# A nanobody against a very short patch repair endonuclease

The starting design is a nanobody (VHH) that meets the very short patch repair endonuclease of Candidatus Peregrinibacteria with all three CDR loops and part of its framework. Every structure and outcome here comes from computational prediction, and none from a laboratory measurement.

Target sequence: MADIFSKRRRSEIMSNIKGKLTGLEQIGWEILKEAGFTFRKHPKGIFGKPDAANKSKKIAVFFDSEFWHGYKWKIRKGNIKSNQVFWVAKIERNIARDKAVNVRLRSEGWTVIRLWEHQLAARKKIKTIKALKGKWKQIL

Starting design: QLQLVESGGGLVQAGGSMRLSCAASGSVPLSVVGWHRQAPGKQRELVAAIYRSSTSNQDSVKGRFTISRDNTKNTVYLQMNSLKVEDTAVYYCARSGGPQTWRFYWGQGTQVTVSS

Predicted complex (target, then binder):
Amino acid sequence: MADIFSKRRRSEIMSNIKGKLTGLEQIGWEILKEAGFTFRKHPKGIFGKPDAANKSKKIAVFFDSEFWHGYKWKIRKGNIKSNQVFWVAKIERNIARDKAVNVRLRSEGWTVIRLWEHQLAARKKIKTIKALKGKWKQIL
Amino acid sequence: QLQLVESGGGLVQAGGSMRLSCAASGSVPLSVVGWHRQAPGKQRELVAAIYRSSTSNQDSVKGRFTISRDNTKNTVYLQMNSLKVEDTAVYYCARSGGPQTWRFYWGQGTQVTVSS
């Protein structure tokens, strides 16, 4: 990050961008691990391309960006003020795809877990791990 | 605090190529990142967007511009090929906000000028 790395000087404003982007999926995998899940990351051959899965237990996990996947869409659709036509069409297509993926996976015997971005945030992490531990125990 | 810094702009002749970079700071989840542009006298318009491996382009740049991401460098790119004078604009990187907001965080922009 040559032009964006520094914390203290004006010349470092362009190079002061040193923080690493921690992906939503990276945070999600860490939470699953702490909850005791055994899983593979980005497993192949599973409909819908889940972020994590356990094929023997038939558990598929998705980590959903609230914007991209339309969290509380009925309420939030009106909040999109920029490029509304593009985003509304894109997000509604994503919602429909998510529903179709869930239906198909469940019909094939999968337990489908979707974790929203807010459930992966630091302030919710302990609660989310606790809930996942309970769910994992019920599947075992 | 999240900061977005665009780079790679400048002067290029029509038919040429240029790659813009958007570097991000902070420990934030991966989110939707978009390149927007504002030509003189026009409103800012979305050019391309990326979320994980999914990309979308505006029709006017389809086949010419490619958005991509390198997570090891915390950077999103816009590769611009077959540039036209009409592509002249200030290009802005933006990304979607965190779980509590649905607004985009914007960079300061980088000028792209395409001359004939």

Residues are numbered sequentially along each chain, not by an antibody scheme. Binder V32, A49, Y51 and F104 gather around an aromatic patch formed by target F67, W68 and W87. Nearby, framework L46 rests on target F86 and W87. CDR1 reaches target E25, CDR2 forms a salt bridge with target D51, and CDR3 touches target R76, E117 and H118.

Each step mutates the reference, meaning the best design so far, and is judged against it. Mutations carry forward only when a variant becomes the reference.

## Contacts across the three loops

Step 1 is S27→D/R52→Q. Binder S27 grazes target T22, while R52 pairs with target D51 and hydrogen-bonds to the F63 backbone. The modelled interface deteriorates sharply, leaving no reliable pose. Losing the salt bridge is a plausible cause, but the added acid in CDR1 may also count.

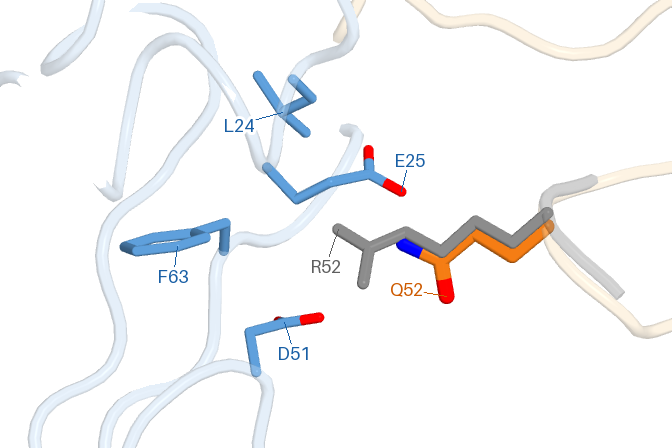
R52→Q, laid onto the earlier pose near target D51 and F63, with the old side chain in gray, the new one in orange and target residues in blue. Each close-up shows one of several predicted models, with close polar atoms joined by dashes; the text goes by what most predictions agree on, which may be fewer bonds.

Step 2 is L30→G/W102→G. Binder L30 lies against target E25, and W102 spreads over target E66, F67, W73, R76 and I80. The pair is predicted to be very harmful, and the nanobody cannot be placed with confidence. Glycine removes both large side chains and may loosen their loops, though the two effects cannot be apportioned.

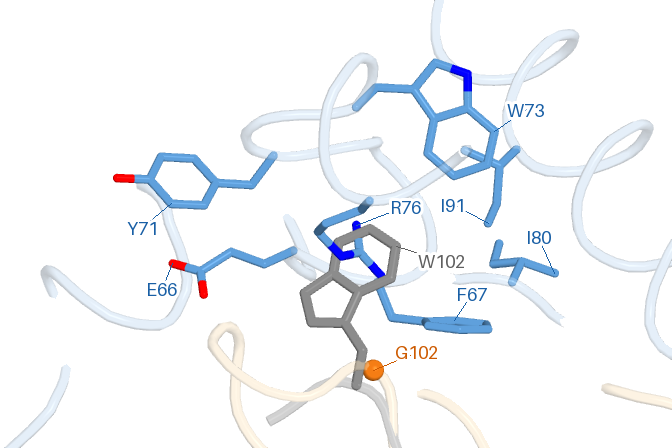
W102→G among target E66, F67, W73, R76 and I80.

Step 3 makes Y51→T/S96→L. Binder Y51 sits on target S65, W68 and H69 and hydrogen-bonds to the S65 backbone, while S96 touches target F67. By the model, this variant is far less likely to bind. No dependable pose emerges. Threonine probably cannot fill the ring's space, and leucine may crowd target F67.

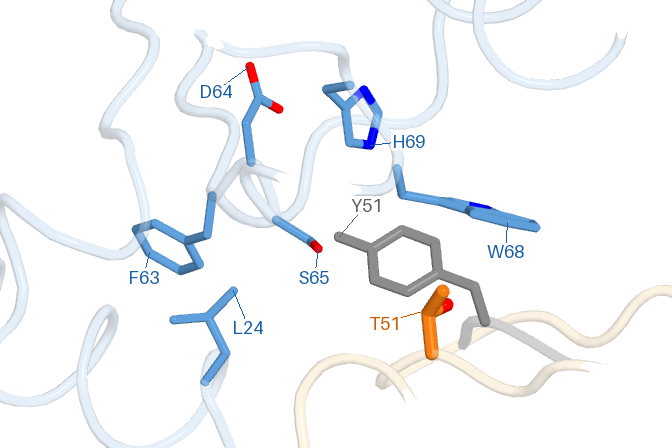
Y51→T beside target S65, W68 and H69.

Step 4 is R52→K, at the CDR2 residue that holds target D51 and the F63 backbone. The modelled interface improves, and the variant becomes the reference. Lysine keeps both interactions in a shifted pose. Its smaller charged tip may fit more easily, but the contacts alone do not explain the gain.

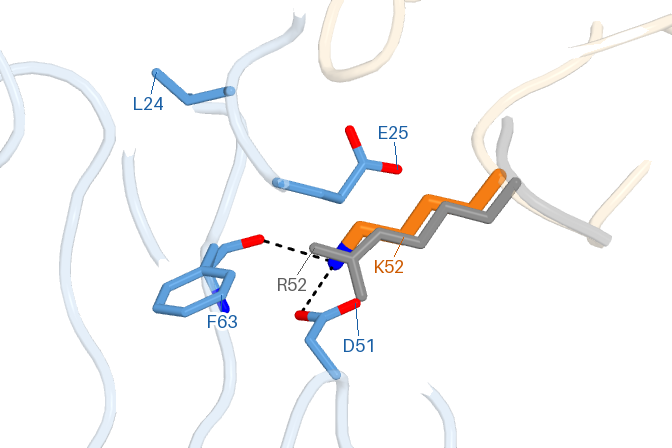
R52→K near target E25, D51 and F63.

Step 5 combines S31→Y/P99→A. Binder S31 has no lasting contact, and P99 rests on target E117 and H118. The pair is predicted to be harmless but no better, so the reference stays. In a shifted pose, Y31 meets target L24, I27 and E117, while A99 touches target R76 and bonds through its backbone to E66. Some packing on target F86 and W87 is lost, which may offset the additions.

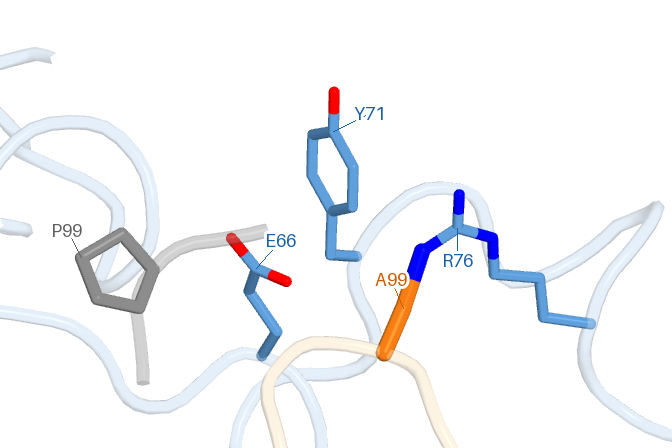
P99→A near target E66, Y71 and R76, with the old binder laid onto the new pose.

## The edges of CDR2 and the CDR3 turn

Step 6 is S56→R. This CDR2 serine touches target F86 and hydrogen-bonds to K90. The mutation is predicted to be harmful. The pose shifts, and arginine still reaches F86 but loses the hydrogen bond and sits close to target R93. A positive side chain probably suits this basic surface poorly.

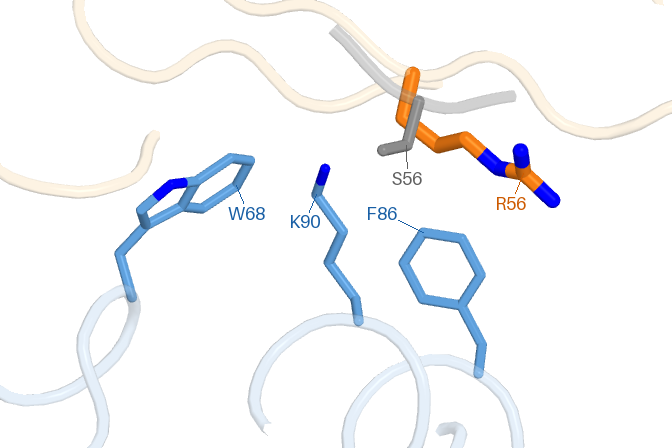
S56→R beside target W68, F86 and K90.

Step 7 makes K52→R/G98→P. Binder K52 engages target D51 and the F63 backbone, while G98 only brushes target E117. The variant is less likely to bind, by the model. R52 keeps the same partners in a shifted pose, and P98 has no stable contact. This agrees with the preference for lysine in step 4, although proline could contribute.

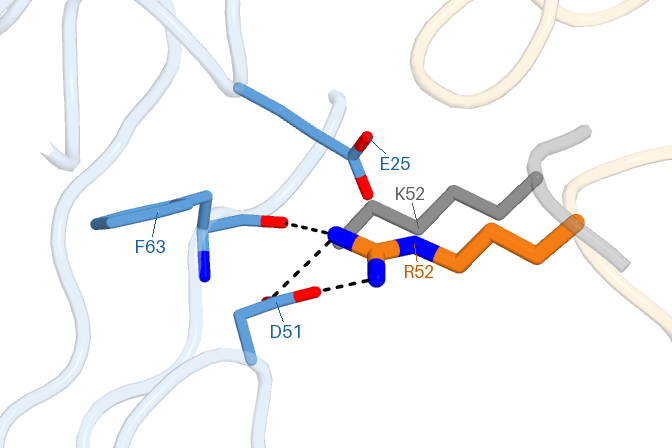
K52→R near target E25, D51 and F63.

Step 8 is G98→N/Q100→N. Binder G98 skims target E117, and the Q100 backbone hydrogen-bonds to target E66. The modelled interface deteriorates. Neither asparagine holds a contact, and the nanobody moves, gaining a few interactions elsewhere but giving up some packing on target F86 and W87. An altered CDR3 shape may be responsible.

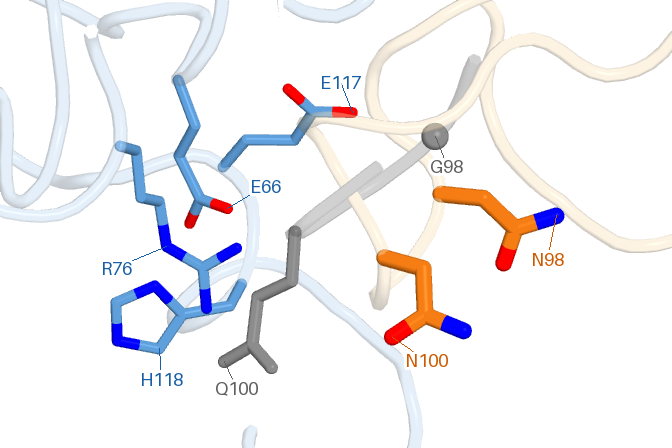
G98→N/Q100→N with target E66, R76, E117 and H118.

Step 9 combines P29→H/S54→E. Binder P29 lightly touches target T22, G23 and L24, while S54 lies on target W68. The pair is predicted to be helpful and joins K52 in the reference. With the pose adjusted, H29 lies against target E25 and H42. E54 keeps the W68 contact, adds a hydrogen bond to it and forms salt bridges with target K90 and R97. Both charge pairing and fuller CDR1 packing could explain the gain.

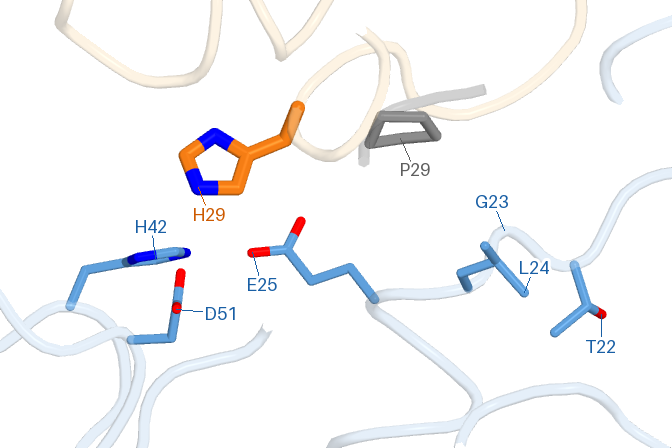
P29→H near target T22, G23, L24, E25 and H42.

Step 10 is G98→P/P99→A. Binder G98 grazes target E117, and P99 now covers target L24, E117 and H118. The modelled interface holds about level, and the reference is unchanged. P98 finds no steady partner, while A99 touches target E66 and bonds through its backbone to R76. As in step 5, the turn seems able to trade one set of contacts for another.

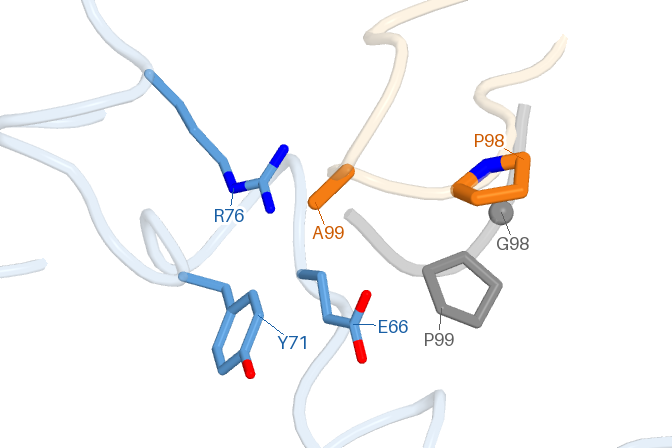
G98→P/P99→A near target E66, Y71 and R76, with the old binder laid onto the new pose.

## The aromatic patch

Step 11 makes A49→V/S53→T. Binder A49 touches target W87, and S53 just reaches target K49. By the model, the variant is more likely to bind, and it becomes the reference. V49 spans target F86 and W87, while T53 stays as marginal as the serine. Fuller hydrophobic packing is the likelier explanation, though neither mutation is tested alone. The gain comes despite lost contacts from binder L46 to target N83 and from binder W102 to target I80.

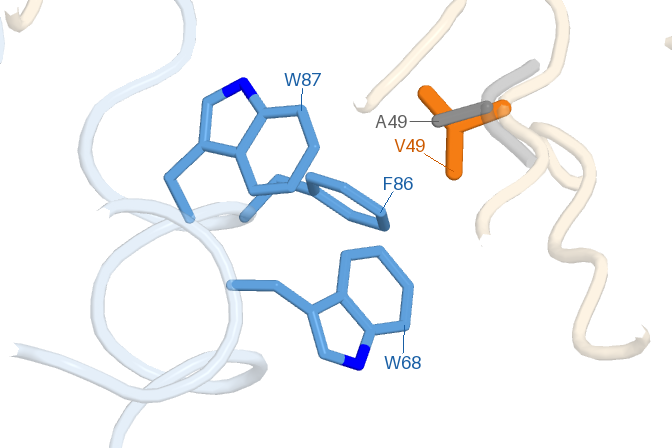
A49→V beside target W68, F86 and W87.

Step 12 is V49→A/E54→S. Binder V49 covers target F86 and W87, and E54 rests on target W68 while pairing with K90 and R97. The combination is predicted to be very harmful. The pose shifts, with A49 retaining only W87 and S54 only W68. Since binder H29 and T53 remain, the result suggests that V49, E54 or both matter in their own right.

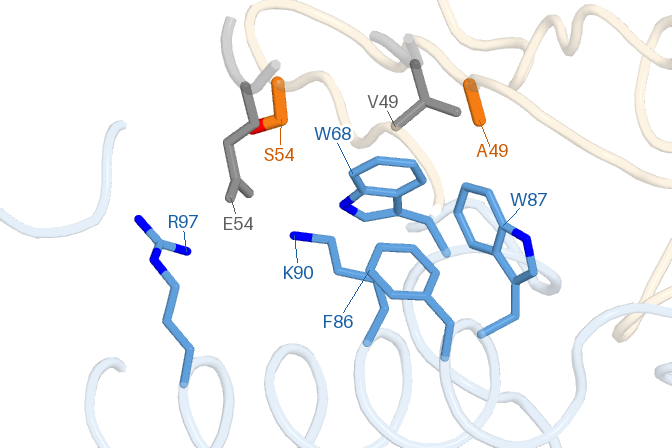
V49→A/E54→S with target W68, F86, W87, K90 and R97.

Step 13 is F104→Y, at a CDR3 ring that leans on target F67. The modelled interface deteriorates. Tyrosine makes only glancing contact with target F67 and W87, perhaps because its hydroxyl is hard to accommodate against this nonpolar surface.

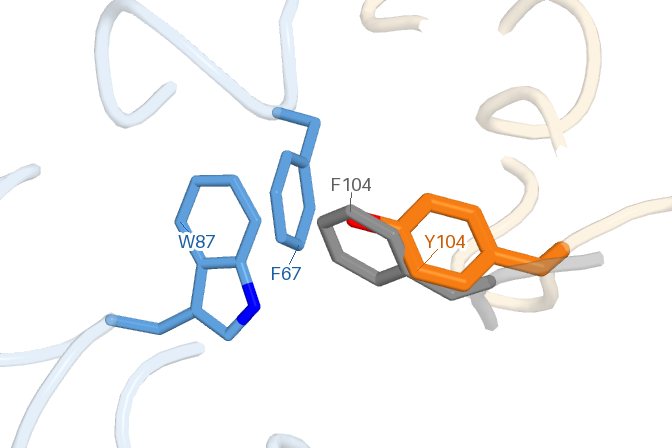
F104→Y next to target F67 and W87.

Step 14 combines G26→I/V32→L. Binder G26 brushes target I17 and L21, and V32 nests among target F67, W68 and W87. This variant is less likely to bind, by the model. I26 settles on target L21 and L32 keeps valine's partners, but binder V49 loses target F86 and binder P99 loses target L24. Extra bulk at either site may disturb the surrounding fit.

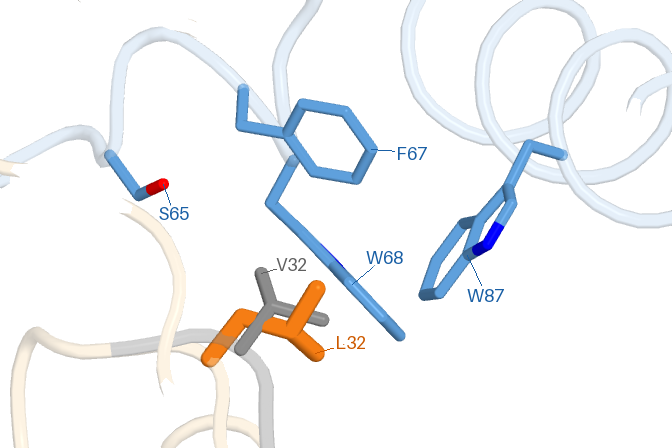
V32→L among target S65, F67, W68 and W87.

## The surface around target E25 and S65

Step 15 is S27→D/L30→D. Binder S27 skims target G23 and E25, while L30 lies on target L24, E25 and F63. The modelled interface deteriorates badly. D27 touches target G23, and D30 hydrogen-bonds to the backbone of target L24 and E25, but it loses F63 and brings its charge close to E25. Repulsion and lost hydrophobic packing probably outweigh the new bonds, although D27 may share the blame.

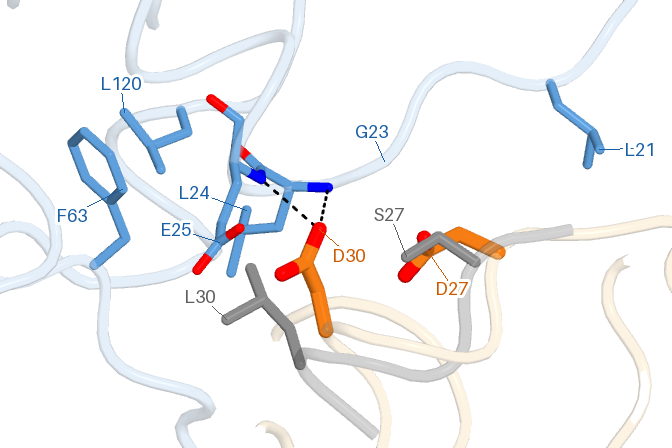
S27→D/L30→D near target G23, L24, E25 and F63.

Step 16 makes Y51→N/Q100→R. Binder Y51 lies on target S65, W68 and H69, with hydrogen bonds to H69 and the backbone of F63 and S65. The binder's Q100 backbone bonds to target E66. The pair is predicted to be strongly harmful. N51 only bonds to target S65 and touches W68, the R100 backbone turns to target R76, and CDR1 contacts rearrange as the pose moves. Loss of the tyrosine ring would also fit step 3, but neither step isolates it.

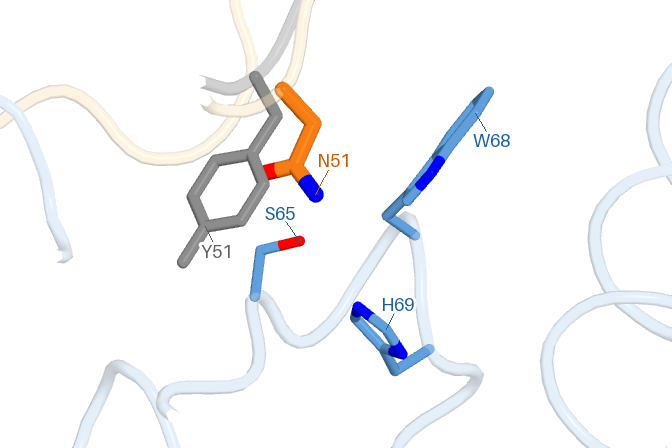
Y51→N near target S65, W68 and H69, with the old binder laid onto the new pose.

## The whole interface

The best design is the variant from step 11, carrying P29→H/A49→V/R52→K/S53→T/S54→E. By the model, it is far more likely to bind than the starting design, and its interface is predicted with confidence.

Final design: QLQLVESGGGLVQAGGSMRLSCAASGSVHLSVVGWHRQAPGKQRELVAVIYKTETSNQDSVKGRFTISRDNTKNTVYLQMNSLKVEDTAVYYCARSGGPQTWRFYWGQGTQVTVSS

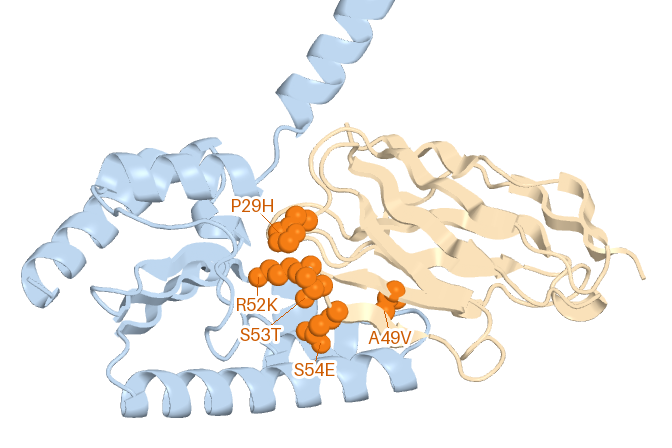
The whole final complex, with the target in pale blue, the binder in pale orange and side chains that differ from the start as orange spheres.

The predictions favor close hydrophobic cover of target F67, W68, F86 and W87, supplied by binder V32, L46, V49 and F104. Beside them, tyrosine at binder position 51 provides both ring packing and hydrogen bonds. Charges do best when they complement their surroundings, with lysine rather than arginine at 52 facing target D51, and glutamate at 54 facing target K90 and R97. In CDR1, the favored design places histidine at 29 against target E25 and H42, and nonpolar leucine at 30 against target L24, E25 and F63. In CDR3 it keeps the Q100 backbone bonded to target E66 and the large W102 on target R76, while positions 98 and 99 tolerate some change.

The predictions argue against arginine at binder position 56 and tyrosine at 104. With less certainty, because these mutations come in pairs, they also disfavor acids at 27 and 30, a neutral residue at 52, added bulk at 26 and 32, asparagines at 98 and 100, and trimming the side chains at 30, 49, 51, 54 or 102.